Nanobody variants against a Streptomyces tetrapyrrole methylase domain-containing protein

A tryptophan on a helix sits at the heart of this site, with a second helix and several loop residues alongside. The target is a tetrapyrrole methylase domain-containing protein from an unclassified Streptomyces, and the binder is a nanobody. All structures here are predicted, and every outcome is computed from the modelled interface rather than measured.

Target sequence: MSLHTPDTTLVRHIRVVAVDAGAQQVTRAALTQLRAAALVLHPLRPALDVGRLTAGPAESLALPGPDGADAQGACARVLEQILYRVGAVGDVAVLLPGGPPWAGPLVRELQELADRWEISLHIEPGVPAAQPAAR

Starting nanobody: QVQLQESGGGLVQAGGSLRLSCAASGSVDSIQITGWYRQAPGKEREFVAAIFRDGGTNYRDSVKGRFTISRDNAKNTVYLQMNSLKPEDTAVYYCAALDLLGGRFTDYWGQGTQVTVSS

Structure prediction before any mutation:
């Protein structure tokens, strides 16, 4: 039916949406992704008003610090949380900030995991590491 | 380290059933996903089914409704119940696990078990 409908053979969905510090400037397409998910995972930020972005369930997601001193380990812990929640509820959206150096590597790892385990992955345009896996 | 041991393969007539087992040993607490792949002669290995740490499941479309993945946490064993088997299900079935250890995702694979479905 819709061209944006995930592949019907895949029952687990991850949607990645970029946010700024306040998450107040999101596109209509990004809002559609956040509102389609069964659960929104979001950074714990003082200015973030998740209720303006989605009426559905939302949980905070513990992200690495901005300097990324232990970025590899911190990314793995974020990925573990995402995998746990997508396994539990089937369809999650993840709000990621674009600035930290760990954001790109995390998104690339998500792409690899999603391909391997046949999880549907949508990366909304504007996510800093939304580069193709071609290299 | 994680070791995976498959069992339960064999020869079965079309329409029949088999149950595969994948017993995990070693450092199993960090496994995030366990699942099954299969490879027929001359073809690429393909995904069959997976079970996530919390019990959610995912299936290849061609096996939905016929195959069921489940887990016994006390035995660290994942099962694939295969019903209504067809000749095209003939393959070596591999158990695979996604482990997260030391800040790095690692795949572990079993040795494979042959499933042959006769017409």
């Amino acid at each position: 039916m819709s061209l944006h409908t995930p592949d019907t053979t895949l029952v687990r969905h991850i949607r990645v949406v970029a946010v700024d510090a306040g998450a107040q400037q999101v596109t209509r397409a990004a809002l559609t992704q956040l509102r389609a998910a069964a659960l929104v995972l979001h950074p714990l930020r003082p200015a973030l008003d998740v209720g303006r972005l989605t009426a559905g369930p939302a949980e905070s997601l513990a992200l690495p610090g901005p300097d990324g001193a232990d970025a590899q380990g911190a990314c793995a812990r974020v990925l573990e949380q995402i995998l746990y929640r997508v396994g539990a509820v089937g369809d999650v959206a993840v709000l990621l900030p674009g600035g930290p150096p760990w954001a790109g590597p995390l998104v690339r790892e998500l792409q690899e995991l999603a391909d391997r385990w046949e999880i549907s992955l949508h990366i909304e345009p504007g996510v800093p590491a939304a580069q193709p896996a071609a290299r | 380290q994680v070791q995976l041991q498959e069992s339960g393969g064999g020869l079965v007539q079309a329409g029949g059933s088999l149950r595969l087992s994948c017993a995990a040993s070693g450092s199993v607490d960090s496994i995030q996903i366990t699942g099954w792949y299969r490879q027929a002669p001359g073809k690429e290995r393909e995904f069959v089914a997976a079970i996530f740490r919390d019990g959610g499941t995912n299936y290849r479309d061609s096996v939905k409704g016929r195959f069921t993945i489940s887990r016994d946490n006390a035995k660290n064993t994942v099962y694939l119940q295969m019903n209504s088997l067809k000749p095209e299900d003939t393959a070596v079935y591999y158990c695979a696990a996604l482990d997260l250890l030391g800040g790095r995702f690692t795949d572990y694979w079993g040795q494979g078990t042959q499933v042959t479905v006769s017409s």

Numbering is sequential along each chain and follows no antibody scheme. At the start, the binder surrounds target Trp117 with Ile33, Tyr37, Phe47, Ala50 and Leu98. Its CDR2 meets the target around Arg12 and Gly87, while CDR3 lies across both helices. Each step mutates the best design so far and is compared with it.

Step 1 combines D54I in CDR2 with L98I in CDR3, and computed binding goes up. Binder Asp54 lies against target Tyr84 and Ala88; isoleucine keeps both and adds Gly87, plausibly a better match for this uncharged patch. At position 98, isoleucine retains target Trp117 but loses Leu113. Elsewhere, binder Gln32, Ala96 and Leu100 gain contacts with target Leu83, Trp117 and Leu79, respectively. This step alone cannot divide the credit, and both mutations are carried forward.

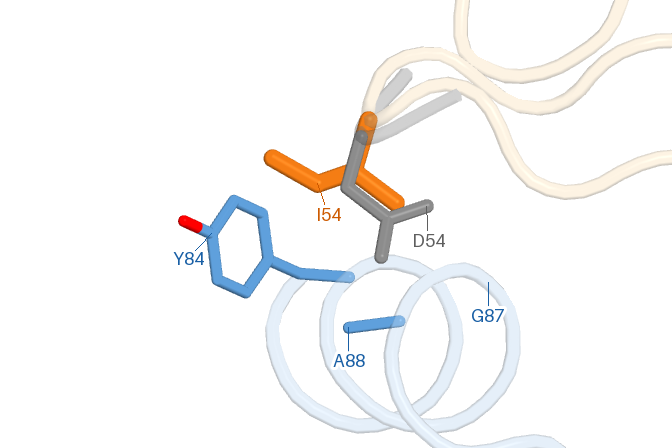
D54I beside target Tyr84, Gly87 and Ala88, with the old side chain in gray, the new one in orange and target residues in blue. Throughout, dashed lines are the polar contacts of just the one model drawn; only those that persist from model to model count as bonds in the text.

Step 2 makes F52E in CDR2, and predicted affinity is far lower. Binder Phe52 rests against target Arg12, Val86, Gly87 and Ile119, whereas the glutamate variant cannot be placed reliably on the target. Burying a charge against this largely nonpolar surface probably costs more than the nearby arginine could repay. Phe52 stays.

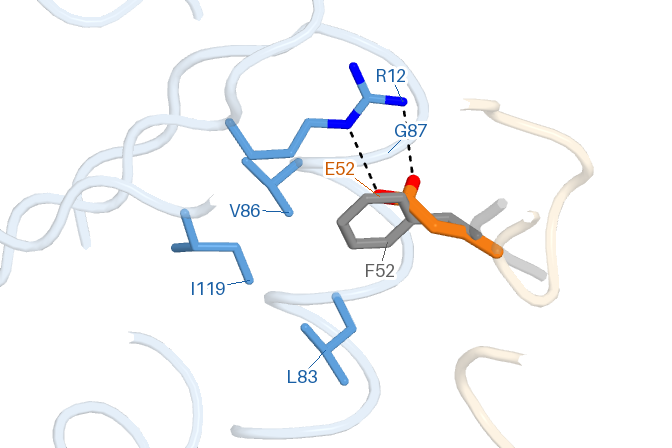
F52E with target Arg12, Leu83, Val86, Gly87 and Ile119.

Step 3 pairs A96F with F105H, both in CDR3, and the modelled interaction gets weaker. Position 96 touches target Trp117 with either side chain. Binder Phe105 contacts target Leu79, Leu83, Glu109 and Leu113, and its backbone hydrogen bonds to Glu109. In the variant's different pose, histidine hydrogen bonds to target Glu112 and lies against Leu113 and Arg116. Leaving Leu79 and Leu83 may be the cost, though the added bulk at 96 could also matter. Neither mutation is kept.

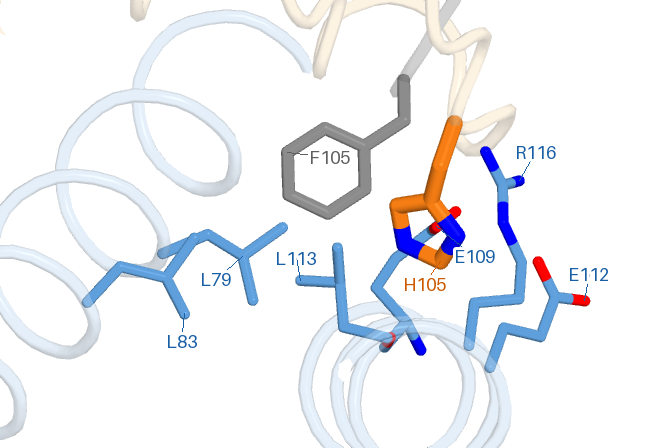
F105H among target Leu79, Leu83, Glu109, Glu112, Leu113 and Arg116.

Step 4 introduces D107Y in CDR3, and computed binding goes down sharply. Binder Asp107 forms a salt bridge with target Arg116. With tyrosine, no dependable binding arrangement emerges, so the contacts cannot show the cause. One possibility is that a large ring does not fit beside the arginine. The mutation is dropped.

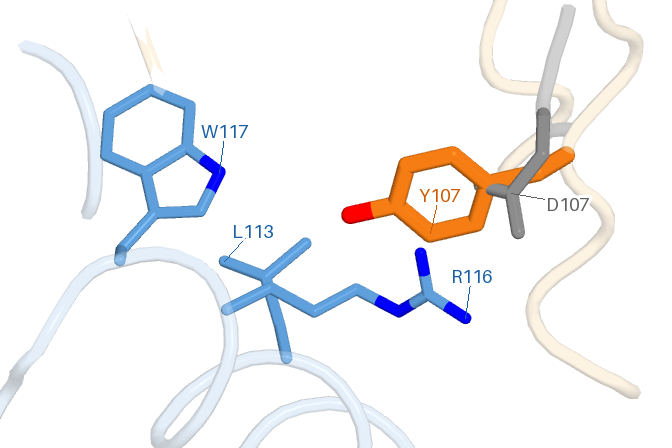
D107Y near target Leu113, Arg116 and Trp117.

With F52L in step 5, predicted affinity is lower. Leucine only grazes target Leu83, Val86 and Gly87, and lacks the ring's contacts with Arg12 and Ile119. Binder Arg53 gains a salt bridge to target Glu80, which does not make up the difference. Hydrophobicity alone seems insufficient here, perhaps because leucine lacks the reach. Phe52 is retained.

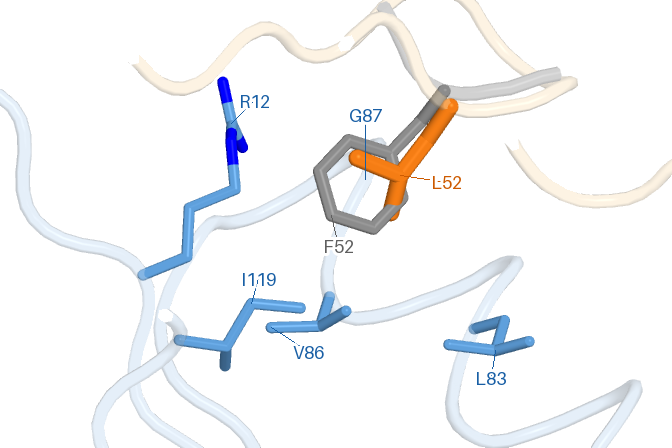
F52L with target Arg12, Leu83, Val86, Gly87 and Ile119.

Step 6 brings N58W in CDR2 together with D107Q, and the modelled interaction gets much weaker. Binder Asn58 hydrogen bonds to target Arg12 and to the backbone of Trp117 and Glu118, while binder Asp107 pairs with target Arg116. The variant has no trustworthy placement. Tryptophan is unlikely to reproduce the compact amide's hydrogen bonds, but its effect cannot be separated from that of the glutamine. Both are discarded.

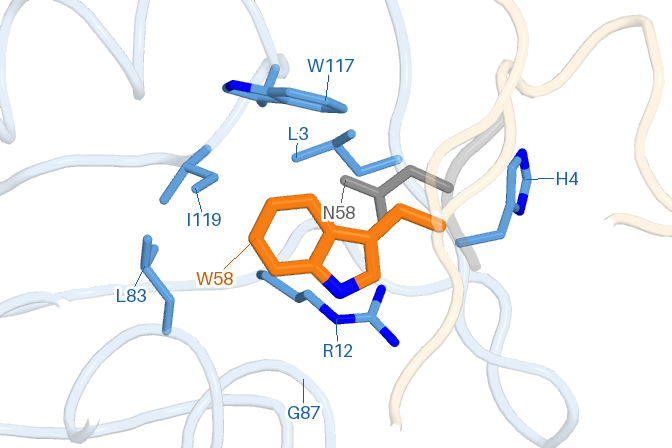
N58W with nearby target residues, including Arg12, Trp117 and Ile119.

Step 7 makes R104W in CDR3, and computed binding stays about level. Binder Arg104 forms a salt bridge with target Glu109, while tryptophan leans against Glu109 and Gln72. The added packing may roughly offset the lost charge pair. Arg104 remains.

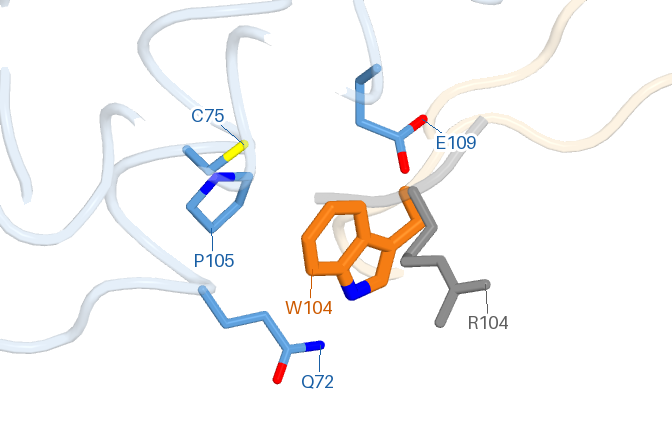
R104W beside target Gln72, Cys75, Pro105 and Glu109.

In step 8, G56K in CDR2 lowers predicted affinity. Binder Gly56 shares a backbone-to-backbone hydrogen bond with target Gly87, and lysine touches that residue without making the bond. Binder Phe47, Phe52 and Asn58 also lose packing against target Trp117, Val86 and Arg12, respectively. Glycine probably allows a loop shape or close approach that a long side chain disturbs, and it is kept.

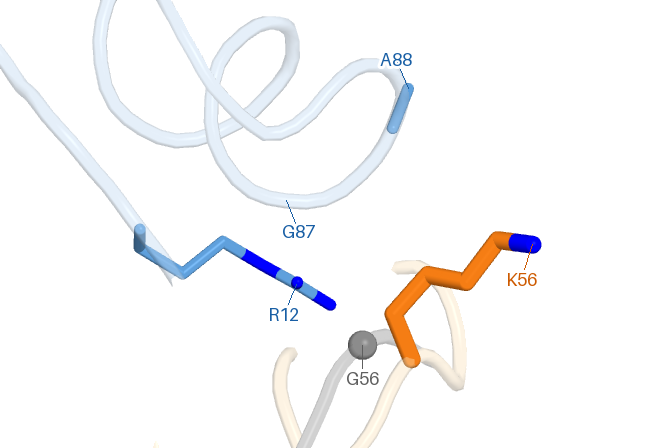
G56K near target Arg12, Gly87 and Ala88.

Step 9 applies I98L, and the modelled interaction gets stronger. Binder Ile98 contacts only target Trp117, whereas leucine, branching farther from the backbone, reaches Leu113 as well. This restores the starting residue, and it is carried forward. The best design so far now differs from the start only by D54I, which assigns the gain in step 1 to that mutation.

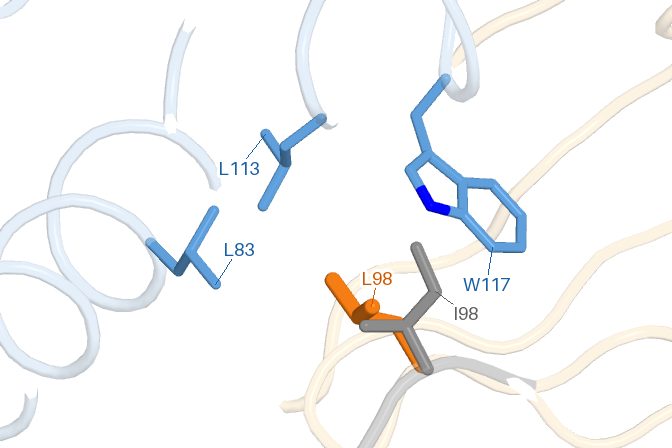
I98L with target Leu83, Leu113 and Trp117.

Step 10 combines G35P in CDR1 with F105Y, and computed binding falls steeply. Binder Gly35 just brushes target Trp117, and proline makes no consistent contact. Binder Tyr105 keeps target Leu113 and makes a backbone hydrogen bond to Glu109, but gives up Leu79 and Leu83. The pose shifts: binder Tyr37 and Ala50 come away from target Trp117, and binder Phe52 from target Ile119. Proline may distort the backbone, the hydroxyl may suit the leucines poorly, or both. Neither is retained.

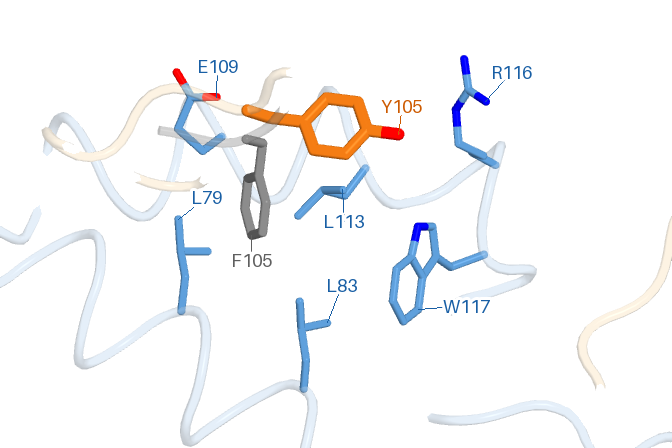
F105Y among target Leu79, Leu83, Glu109, Leu113, Arg116 and Trp117.

Step 11 pairs F52Y with A97W in CDR3, and predicted affinity is essentially unchanged. Binder Tyr52 holds target Arg12 and Gly87 but loses Val86 and Ile119. Position 97 only skims target Trp117 before and after, and binder Lys64 loses contact with target Leu10. The contacts do not explain why these losses cost so little. The pair is not carried forward.

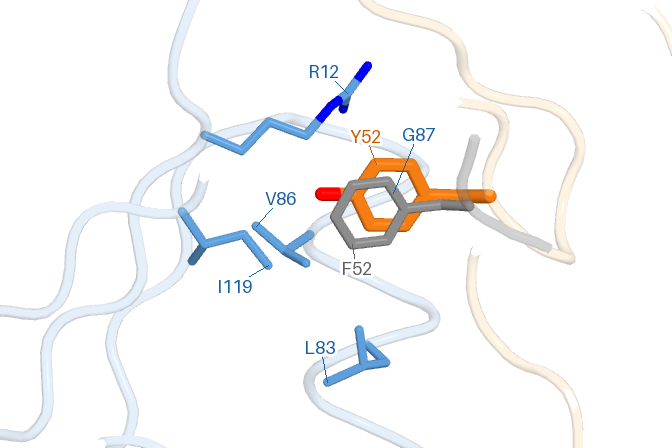
F52Y with target Arg12, Leu83, Val86, Gly87 and Ile119.

Step 12 introduces G103D in CDR3, and computed binding goes up. Binder Gly103 has only glancing contact with target Gln72 and Ala76. Aspartate forms a salt bridge with target Arg77, sits against Gly73 and makes a backbone hydrogen bond to Gln72. It also comes close to the like charge of target Asp70, but the new interactions apparently outweigh any repulsion. G103D joins the best design so far.

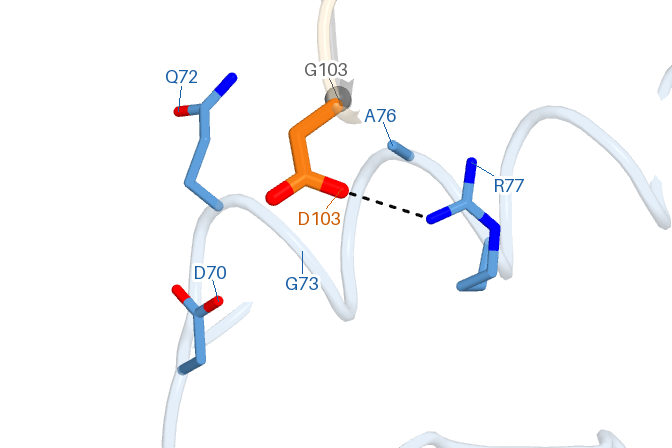
G103D beside target Asp70, Gln72, Gly73, Ala76 and Arg77.

After F52M in step 13, the modelled interaction is about as strong as before. Methionine loses target Arg12 but preserves the contacts with Val86, Gly87 and Ile119. A long, flexible, nonpolar chain seems able to stand in for the ring, so aromaticity is probably not required. With no clear gain, Phe52 stays.

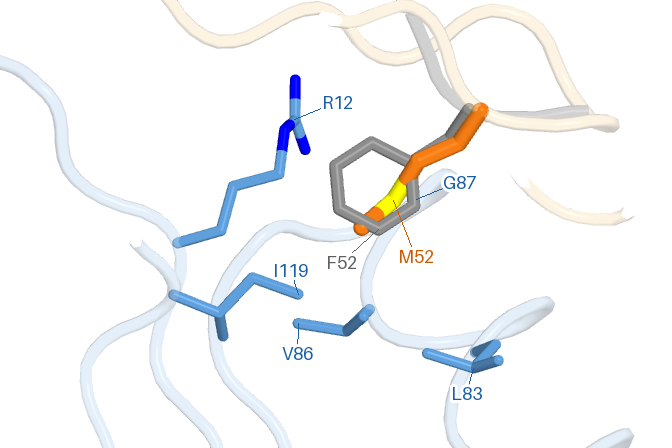
F52M with target Arg12, Leu83, Val86, Gly87 and Ile119.

Step 14 makes F52Q, and predicted affinity is much lower. Glutamine hydrogen bonds to the backbone of target Leu83 and touches Gly87, but no longer covers Arg12, Val86 or Ile119. Binder Thr57 loses its backbone hydrogen bond to target Arg12, and binder Asn58 its bond to the backbone of target Glu118. Since glutamine is close to methionine in length, polarity is the likely problem. The mutation is set aside.

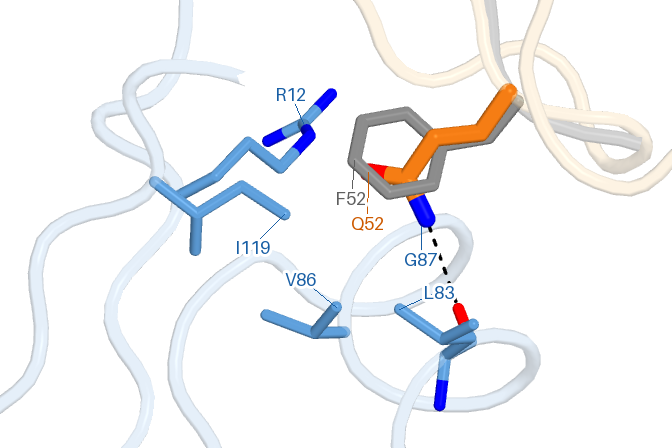
F52Q with target Arg12, Leu83, Val86, Gly87 and Ile119.

Step 15 combines I33M in CDR1 with N58H, and computed binding hardly moves. Binder Met33 keeps target Trp117 and adds Ile119. Binder His58 still contacts target Arg12 and bonds to the Trp117 backbone, but loses the bond to Glu118. Binder Phe52, Ala96 and Phe105 pick up target Leu83, Trp117 and Ala76, respectively, while binder Asp107 loses its packing against target Arg116. Gains and losses may cancel, and neither mutation is adopted.

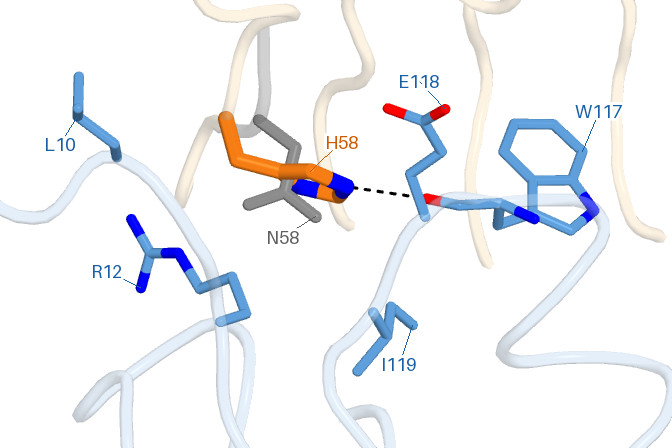
N58H near target Leu10, Arg12, Trp117, Glu118 and Ile119.

In step 16, D107G leaves predicted affinity about the same. The salt bridge to target Arg116 disappears, and glycine scarcely reaches that residue. The bridge therefore seems to add little in this design. That points to bulk as the trouble with tyrosine in step 4, although the surrounding sequence differs. Asp107 is kept.

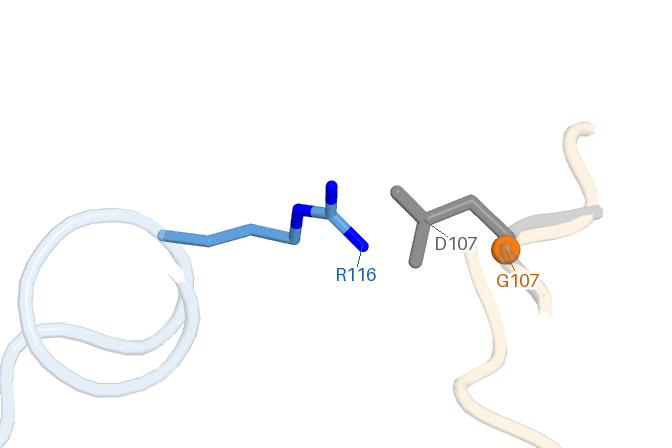
D107G beside target Arg116.

The best design overall comes from step 12 and differs from the start by D54I and G103D. Its computed binding is far stronger than that of the starting nanobody, and its interface is predicted with confidence.

Final nanobody: QVQLQESGGGLVQAGGSLRLSCAASGSVDSIQITGWYRQAPGKEREFVAAIFRIGGTNYRDSVKGRFTISRDNAKNTVYLQMNSLKPEDTAVYYCAALDLLGDRFTDYWGQGTQVTVSS

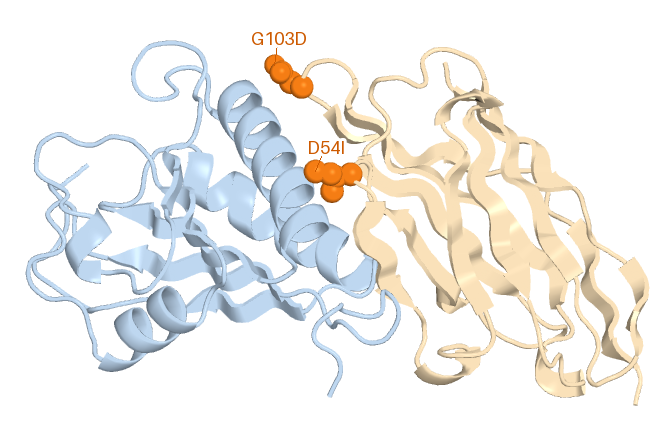
The whole final complex, with the target in pale blue, the binder in pale orange and the side chains changed by D54I and G103D as orange spheres.

The predictions favor a binder that encloses target Trp117 with nonpolar and aromatic side chains at positions 33, 37, 47, 50 and 98. Leucine is preferred to isoleucine at 98, where it also reaches target Leu113. In CDR2 they favor phenylalanine or methionine at 52 to span target Val86 and Ile119, isoleucine at 54 against target Tyr84 and Ala88, and glycine at 56. Binder Asn58 supplies hydrogen bonds to the target backbone. In CDR3, aspartate at 103 is favored beside target Arg77, and binder Phe105 covers target Leu79 and Leu83, though neither 58 nor 105 is varied alone.

The predictions argue against glutamate, glutamine or leucine at 52, lysine at 56 and tyrosine at 107, and against the paired mutations A96F with F105H, G35P with F105Y, and N58W with D107Q. The salt bridges from binder positions 104 and 107 can each be given up with little computed change, provided the replacement fits.